# Substitutions in an antibody Fv modelled against RNA polymerase subunit epsilon

Target sequence: MIFKVFYQKDNTRSPRRETTDALYLDLDVATKEEGVILARELLAKNTAYHVEFIDSLSDESVEYEKETGVFEITSF

Starting Fv: VH: QVQLVQSGAEVKKPGSSVKVSCKASGGTSTAPSYSWVRQAPGQGLEYLGYILLAGDLTNYNEKFKGRVTITADKSTSTAYMELSSLRSEDTAVYYCARKDFVFRKGAPSSYVWGQGTMVTVSS VL: DVVMTQSPLSLPVTLGQPASISCRSSQSLVQSKDNIRLNWFQQRPGQSPRRLIYKASNRASGVPDRFSGSGSGTDFTLKISRVEAEDVGVYYCMQDLQAPFTFGQGTKLEIK

Predicted complex (target, then binder):
Amino acid sequence: MIFKVFYQKDNTRSPRRETTDALYLDLDVATKEEGVILARELLAKNTAYHVEFIDSLSDESVEYEKETGVFEITSF
Amino acid sequence: QVQLVQSGAEVKKPGSSVKVSCKASGGTSTAPSYSWVRQAPGQGLEYLGYILLAGDLTNYNEKFKGRVTITADKSTSTAYMELSSLRSEDTAVYYCARKDFVFRKGAPSSYVWGQGTMVTVSS
Amino acid sequence: DVVMTQSPLSLPVTLGQPASISCRSSQSLVQSKDNIRLNWFQQRPGQSPRRLIYKASNRASGVPDRFSGSGSGTDFTLKISRVEAEDVGVYYCMQDLQAPFTFGQGTKLEIK
């Protein structure tokens, strides 16, 4: 199941102006609820990101993201 | 590699409860899931439920809802399955299985089984 | 619950010959493109189950290439190109699309 994560980068020295970034995870889960929980723990352990929102993507949404040229699965 | 070692065989009377442990060693996942599956003598596999350690999310097969409880202790890397109000039909080998989520592009989640625990329910 | 139906339930095979096991689900197991929630497990006599195939067609680590999976939607097949003595056991399909996860009844493979 593909998840889109909206987040802010942690800037601990001199935050100027934060923009919302996005990343994509491919998680081997049965439900959206499992995927959201798992994604939060993964990002908390592997990044300093401040997660704003996580949503699952349908196949149609994934194709739209690919057409816009921004889709790449993040690995840790 | 993850290895799963389950608690020993048990003989129980009808109406009692059993709690089977599943201790993991090795592995690098921080948010595994543990599934419990049983197999009655000469029969197929039957899914009981799982726990995802991220957020302690549980899901139970509704056939067993109310009788099965799945928990985990993160500090000891041990999962537990408790089945209450035992009946002779609950006589089976109980397996734990662990899924470790791998977050590398294109890599599958691992999937490892314990050795099984025989639970015999007999009057 | 998703019902998983295997056939045959008993499969006697001559050594070195091919074997084929069918699995049918009561609903589509397609979660997304390239993500079909169908697994195959092997249980050798007296042993715990072992995963052979995940996502309908991908061999798990350490599984010989004589094992292959195919299918999509509701119809799936496990094939063994040349049966060896160590392949004796029971084979189960399992869906992990929707909890509770469910198994087929099993197919007992034995040597004639």

The target was DNA-directed RNA polymerase subunit epsilon from Lactococcus lactis subsp. cremoris. The site comprised a loop around D28, a helical face running from E33 to K45, D59 and both chain termini. All structures and binding outcomes were computational predictions, not measurements. Binder residues carry a VH or VL prefix and target residues none; numbering is sequential along each chain.

## Step 1: VH S109K/VL Q31V

VH S109 (CDR-H3) hydrogen-bonded to D28, and VL Q31 (CDR-L1) to the backbone of M1 and V29. The variant behaved as a compromised binder in the model, and the starting design remained the current lead. No reliable pose emerged, so loss of these bonds was only a possible cause.

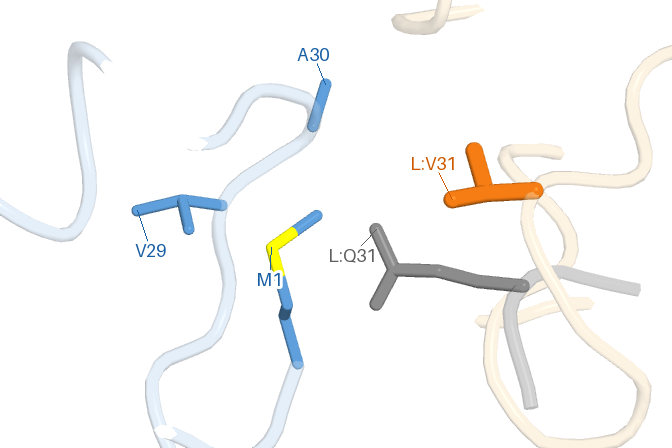
VL Q31V near M1, V29 and A30, with the old side chain gray, the new one orange and target residues blue. The close-ups each come from a single predicted structure, whose polar contacts are dashed; the discussion ignores those that don't recur across predictions.

## Step 2: VH A31L/VH F101Y

VH A31 (CDR-H1) grazed L38 and E41, while VH F101 (CDR-H3) lay against D28 and L38. The model suggested higher affinity, and the variant became the current lead. VH L31 nestled against L38, E41, L42 and K45, and VH Y101 added a hydrogen bond to E34. Better hydrophobic coverage of the helix, the new hydroxyl or both may have helped.

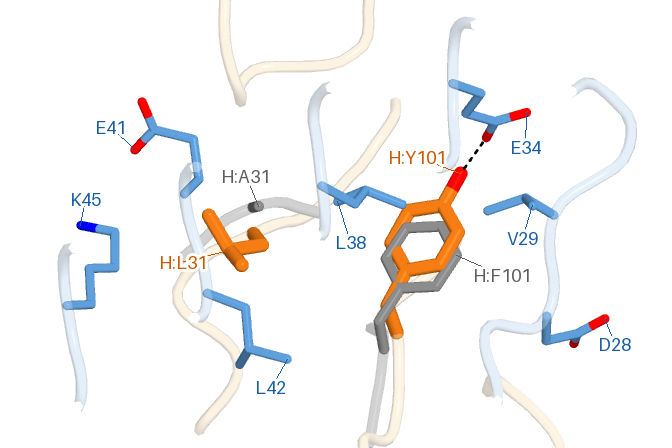
VH A31L/VH F101Y with D28, E34, L38, E41, L42 and K45.

## Step 3: VH L52Y/VL K55Q

VH L52 (CDR-H2) rested on E34, and VL K55 (CDR-L2) brushed D28. The variant was predicted to underperform the current lead. VH Y52 still met E34, but VL Q55 made no lasting contact and VH K99 lost its packing and backbone hydrogen bond with D28. Extra bulk or reduced positive charge near D28 could have been responsible.

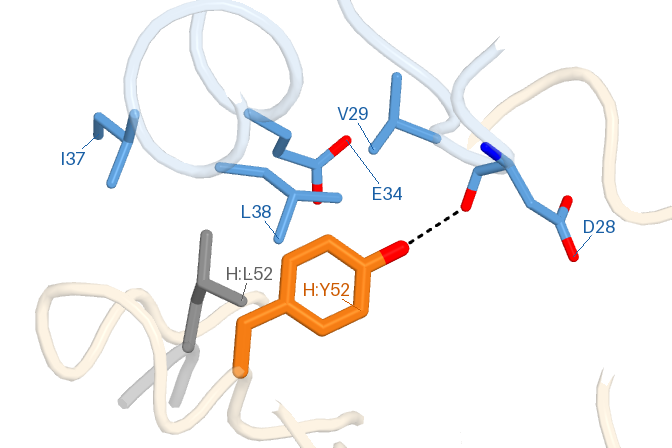
VH L52Y with E34, I37 and L38.

## Step 4: VH S109T/VL R37Y

Both original residues engaged D28, VH S109 by a hydrogen bond and VL R37 (CDR-L1) by a salt bridge. According to the prediction, the variant bound worse than the current lead. VH T109 only skimmed D28, while VL Y37 bonded to the backbone of M1 and V29, apparently a poor exchange for holding the carboxylate.

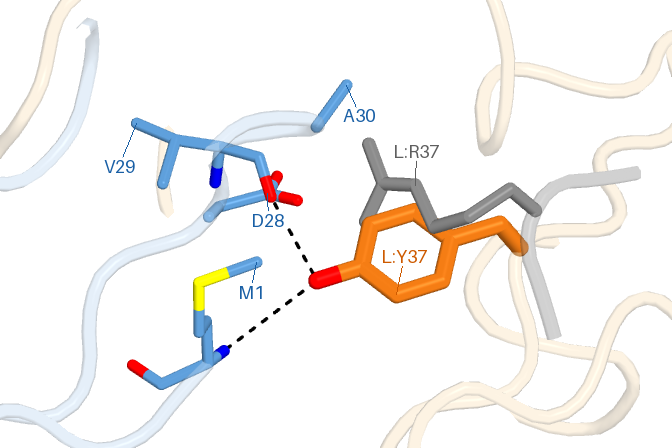
VL R37Y with M1, D28 and V29.

## Step 5: VH P108G/VL I36T

Neither VH P108 (CDR-H3) nor VL I36 (CDR-L1) touched the target consistently. Computed affinity moved upward, and both substitutions were carried forward. The new residues made no steady contact either, but VH F103 gained packing and a backbone hydrogen bond with F76, while VL D96 approached the like-charged D28. Direct contacts did not explain the gain; altered loop flexibility was one possibility.

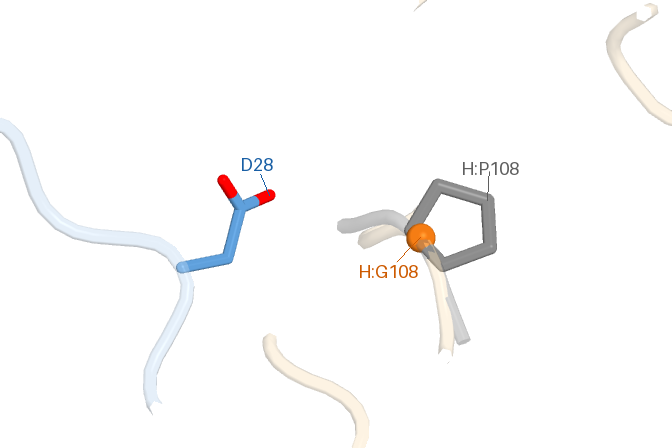
VH P108G with D28.

## Step 6: VL A99Y

VL A99 (CDR-L3) had no stable contact. The predicted outcome for target engagement was an improvement, and the variant became the current lead. VL Y99 lay across A30, T31 and E34 and hydrogen-bonded to E34. Its ring probably covered surface that alanine could not reach, with the hydroxyl suiting the acidic neighbour.

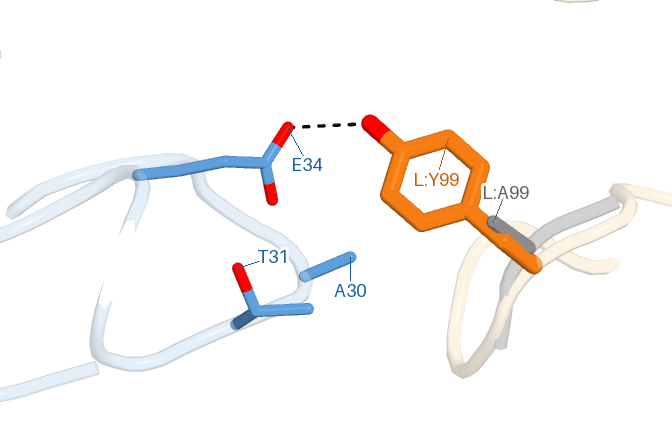
VL A99Y with A30, T31 and E34.

## Step 7: VH L31D/VH S109Y

VH L31 covered the helix from L38 to K45, and VH S109 bonded to D28. The variant behaved as a weaker binder in the model. VH D31 formed a salt bridge with K45 but sat near E41, while VH Y109 pressed on D28 without the hydrogen bond. VH F103 lost L27, L38 and L42. Repulsion and crowding were both plausible causes.

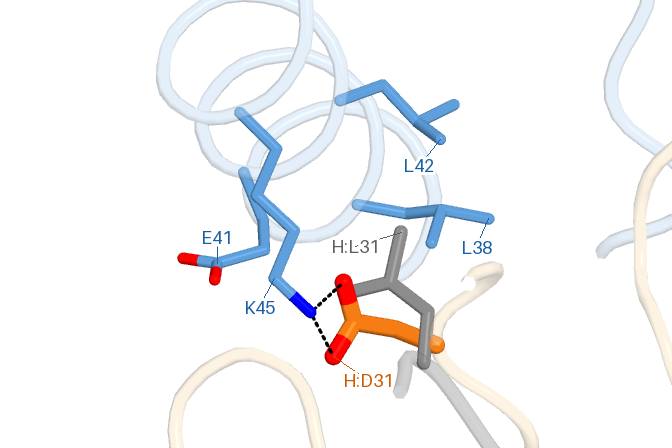
VH L31D with L38, E41, L42 and K45.

## Step 8: VH K99T/VL N35L

VH K99 (CDR-H3) held D28 through a salt bridge, packing and a hydrogen bond to its backbone; VL N35 (CDR-L1) grazed M1. The model suggested lower affinity than before. VL L35 remained marginal, whereas VH T99 lost D28, making removal of the long, positive side chain the likelier cause.

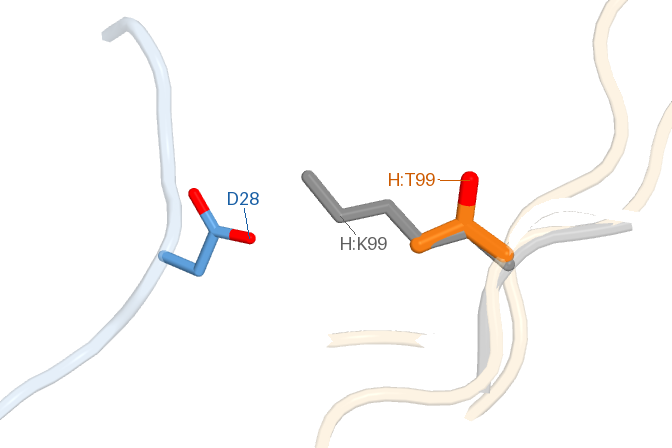
VH K99T with D28.

## Step 9: VH D56G/VH R104I

VH D56 (CDR-H2) made no persistent contact, and VH R104 (CDR-H3) brushed D26 and S75. The variant was predicted to perform like the current lead and was not adopted. VH G56 stayed uninvolved and VH I104 skimmed S75 and F76, consistent with both side chains being peripheral.

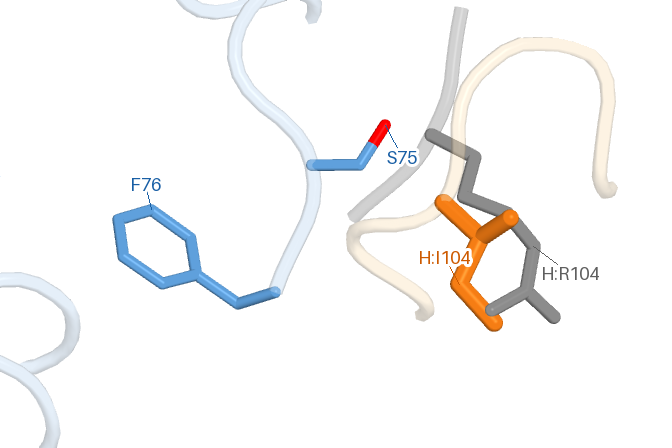
VH R104I with S75 and F76.

## Step 10: VH G106E/VL Y99V

The backbone of VH G106 (CDR-H3) bonded to D26, and VL Y99 covered A30, T31 and E34. According to the prediction, the variant bound far worse than the current lead. Neither replacement kept a steady contact, and VH F103 lost L38 and its bond to F76. Disrupting two loops together may have explained the size of the drop.

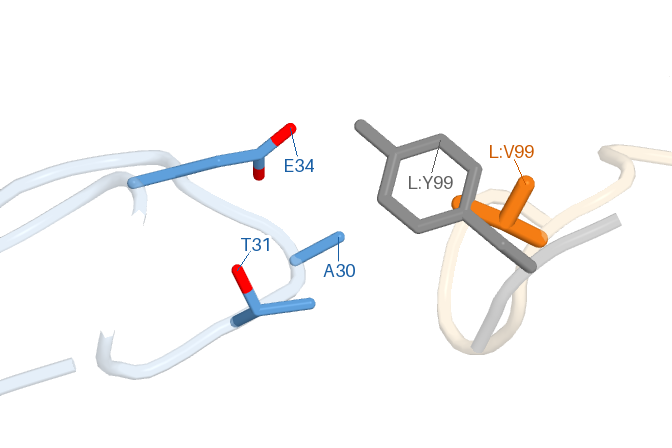
VL Y99V with A30, T31 and E34.

## Step 11: VH L31A/VL Y99A

These reversions replaced VH L31, on the helix, and VL Y99, on A30, T31 and E34. Computed affinity moved downward. VH A31 scarcely reached L38 and E41, and VL A99 had no stable contact, suggesting that a methyl group was too small at one or both positions.

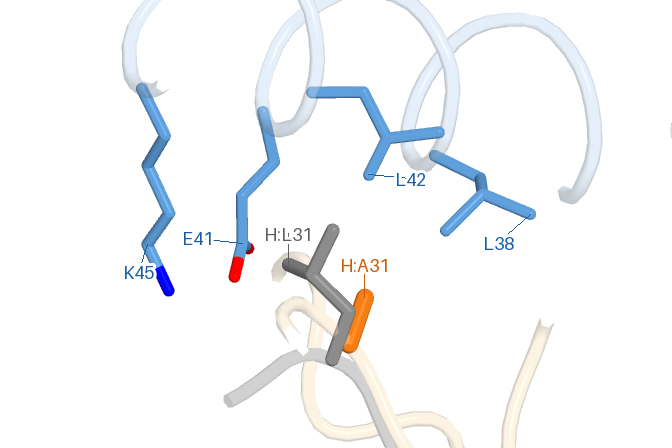
VH L31A with L38, E41, L42 and K45.

## Step 12: VH L31V/VL Y99G

VH L31 lay against L38, E41, L42 and K45, and VL Y99 against A30, T31 and E34. The predicted outcome was a loss of engagement. VH V31 kept the same helix partners, whereas VL G99 kept none of the tyrosine's. The missing ring probably contributed, although its effect was not isolated.

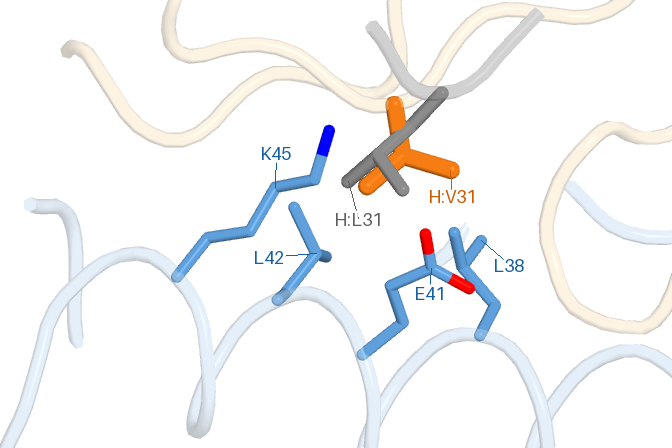
VH L31V with L38, E41, L42 and K45.

## Step 13: VL R37Y

VL R37 formed a salt bridge with D28. The variant behaved as a severely compromised binder in the model. VL Y37 instead leaned on V29 and bonded to its backbone, while VL Q31 lost its own bond there and VH F103 lost F76. This single substitution suggested that a neutral ring could not replace the positive charge beside D28.

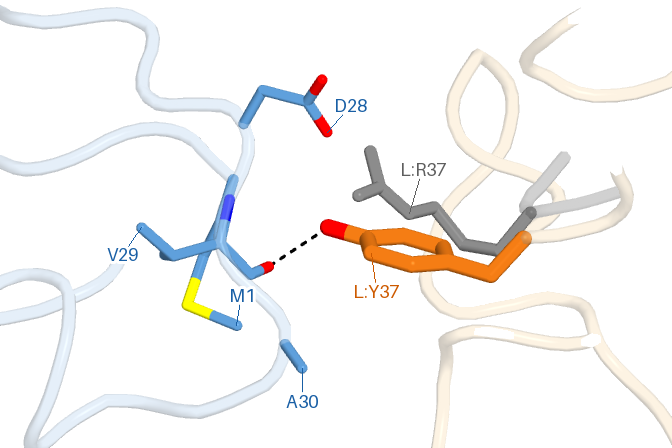
VL R37Y with D28 and V29.

## Step 14: VH L31V/VH R104L

VH L31 sat on the helix, and VH R104 lightly touched D26 and S75. The model suggested reduced affinity. VH V31 retained its partners and VH L104 stayed peripheral, but VH F103 lost L38 and its bond to F76. Contacts at the substituted positions did not explain the decline.

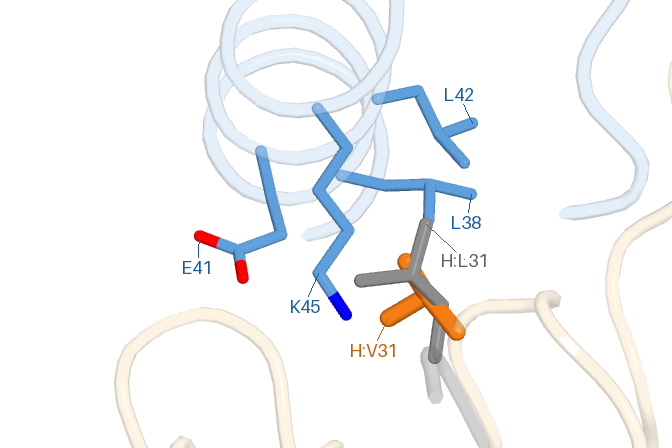
VH L31V with L38, E41, L42 and K45.

## Step 15: VL N35S

VL N35 made only glancing contact with M1. The variant was predicted to perform like the current lead, which was retained. VL S35 gave up that contact, which presumably contributed little.

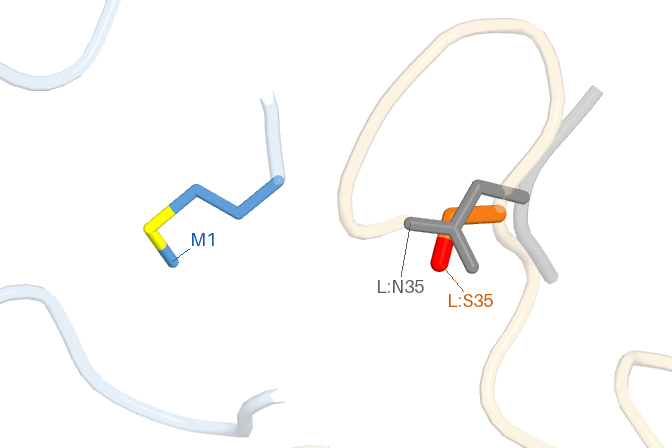
VL N35S with M1.

## Step 16: VH K99R

VH K99 engaged both the side chain and backbone of D28. According to the prediction, the variant bound worse than the current lead. VH R99 hardly met D28 despite keeping the charge, suggesting that the bulkier guanidinium did not fit where lysine did.

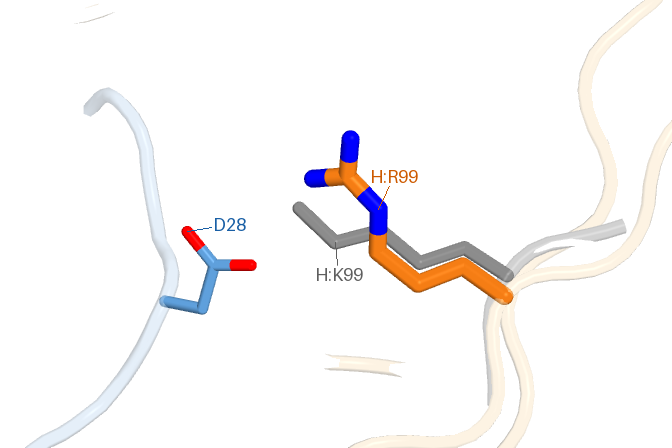
VH K99R with D28.

## Step 17: VH S109D/VL S32T

VH S109 hydrogen-bonded to D28, and VL S32 (CDR-L1) grazed D59. Computed affinity moved downward. VL T32 still grazed D59, but VH D109 lost D28 and VH F103 lost L27 and L38. Placing one carboxylate near another was probably unfavorable.

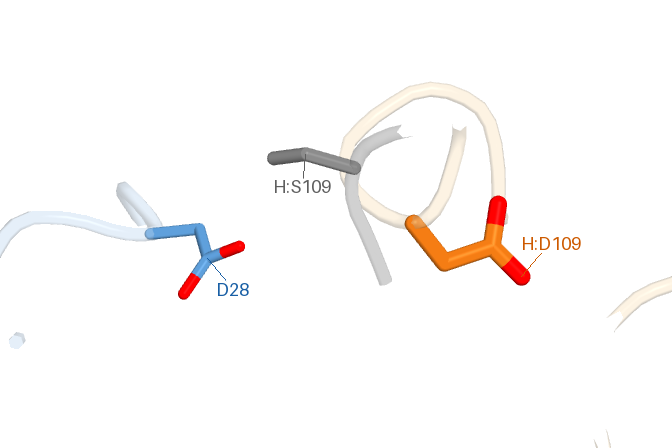
VH S109D with D28.

## Final design and what the predictions favor

The best design came from step 6 and carried VH A31L/VH F101Y/VH P108G/VL I36T/VL A99Y. It was predicted to bind far better than the starting Fv, with a confidently modelled interface.

Final Fv: VH: QVQLVQSGAEVKKPGSSVKVSCKASGGTSTLPSYSWVRQAPGQGLEYLGYILLAGDLTNYNEKFKGRVTITADKSTSTAYMELSSLRSEDTAVYYCARKDYVFRKGAGSSYVWGQGTMVTVSS VL: DVVMTQSPLSLPVTLGQPASISCRSSQSLVQSKDNTRLNWFQQRPGQSPRRLIYKASNRASGVPDRFSGSGSGTDFTLKISRVEAEDVGVYYCMQDLQYPFTFGQGTKLEIK

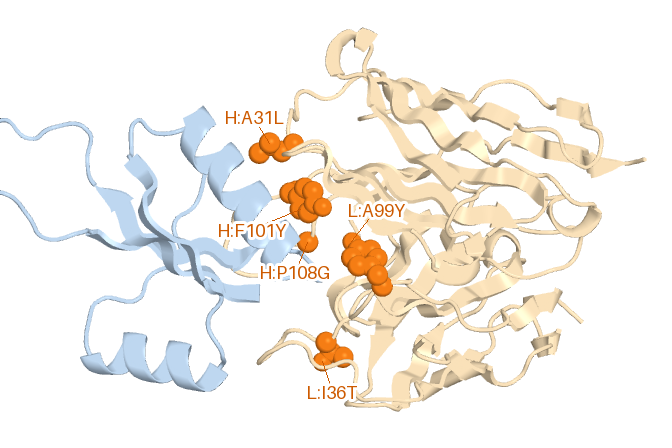
The final complex, with the target pale blue, the binder pale orange and side chains that differ from the start as orange spheres.

The predictions favor closely fitted polar partners around D28: lysine at VH 99, arginine at VL 37 and a small serine at VH 109, although the last was only varied alongside other substitutions. On the helix, they favor leucine at VH 31 and tyrosine at VH 101, which arrived together, and a tyrosine at VL 99 spanning A30, T31 and E34. They also favor preserving the CDR-H3 arrangement that sets VH F103 against L27, L38, L42 and F76, with glycines at VH 106 and VH 108.

They disfavor removing or reshaping the positive groups at D28, introducing acids near D26, D28 or E41, and shrinking VH L31 or VL Y99. Substitutions at the peripheral VH 56, VH 104 and VL 35 brought no predicted gain.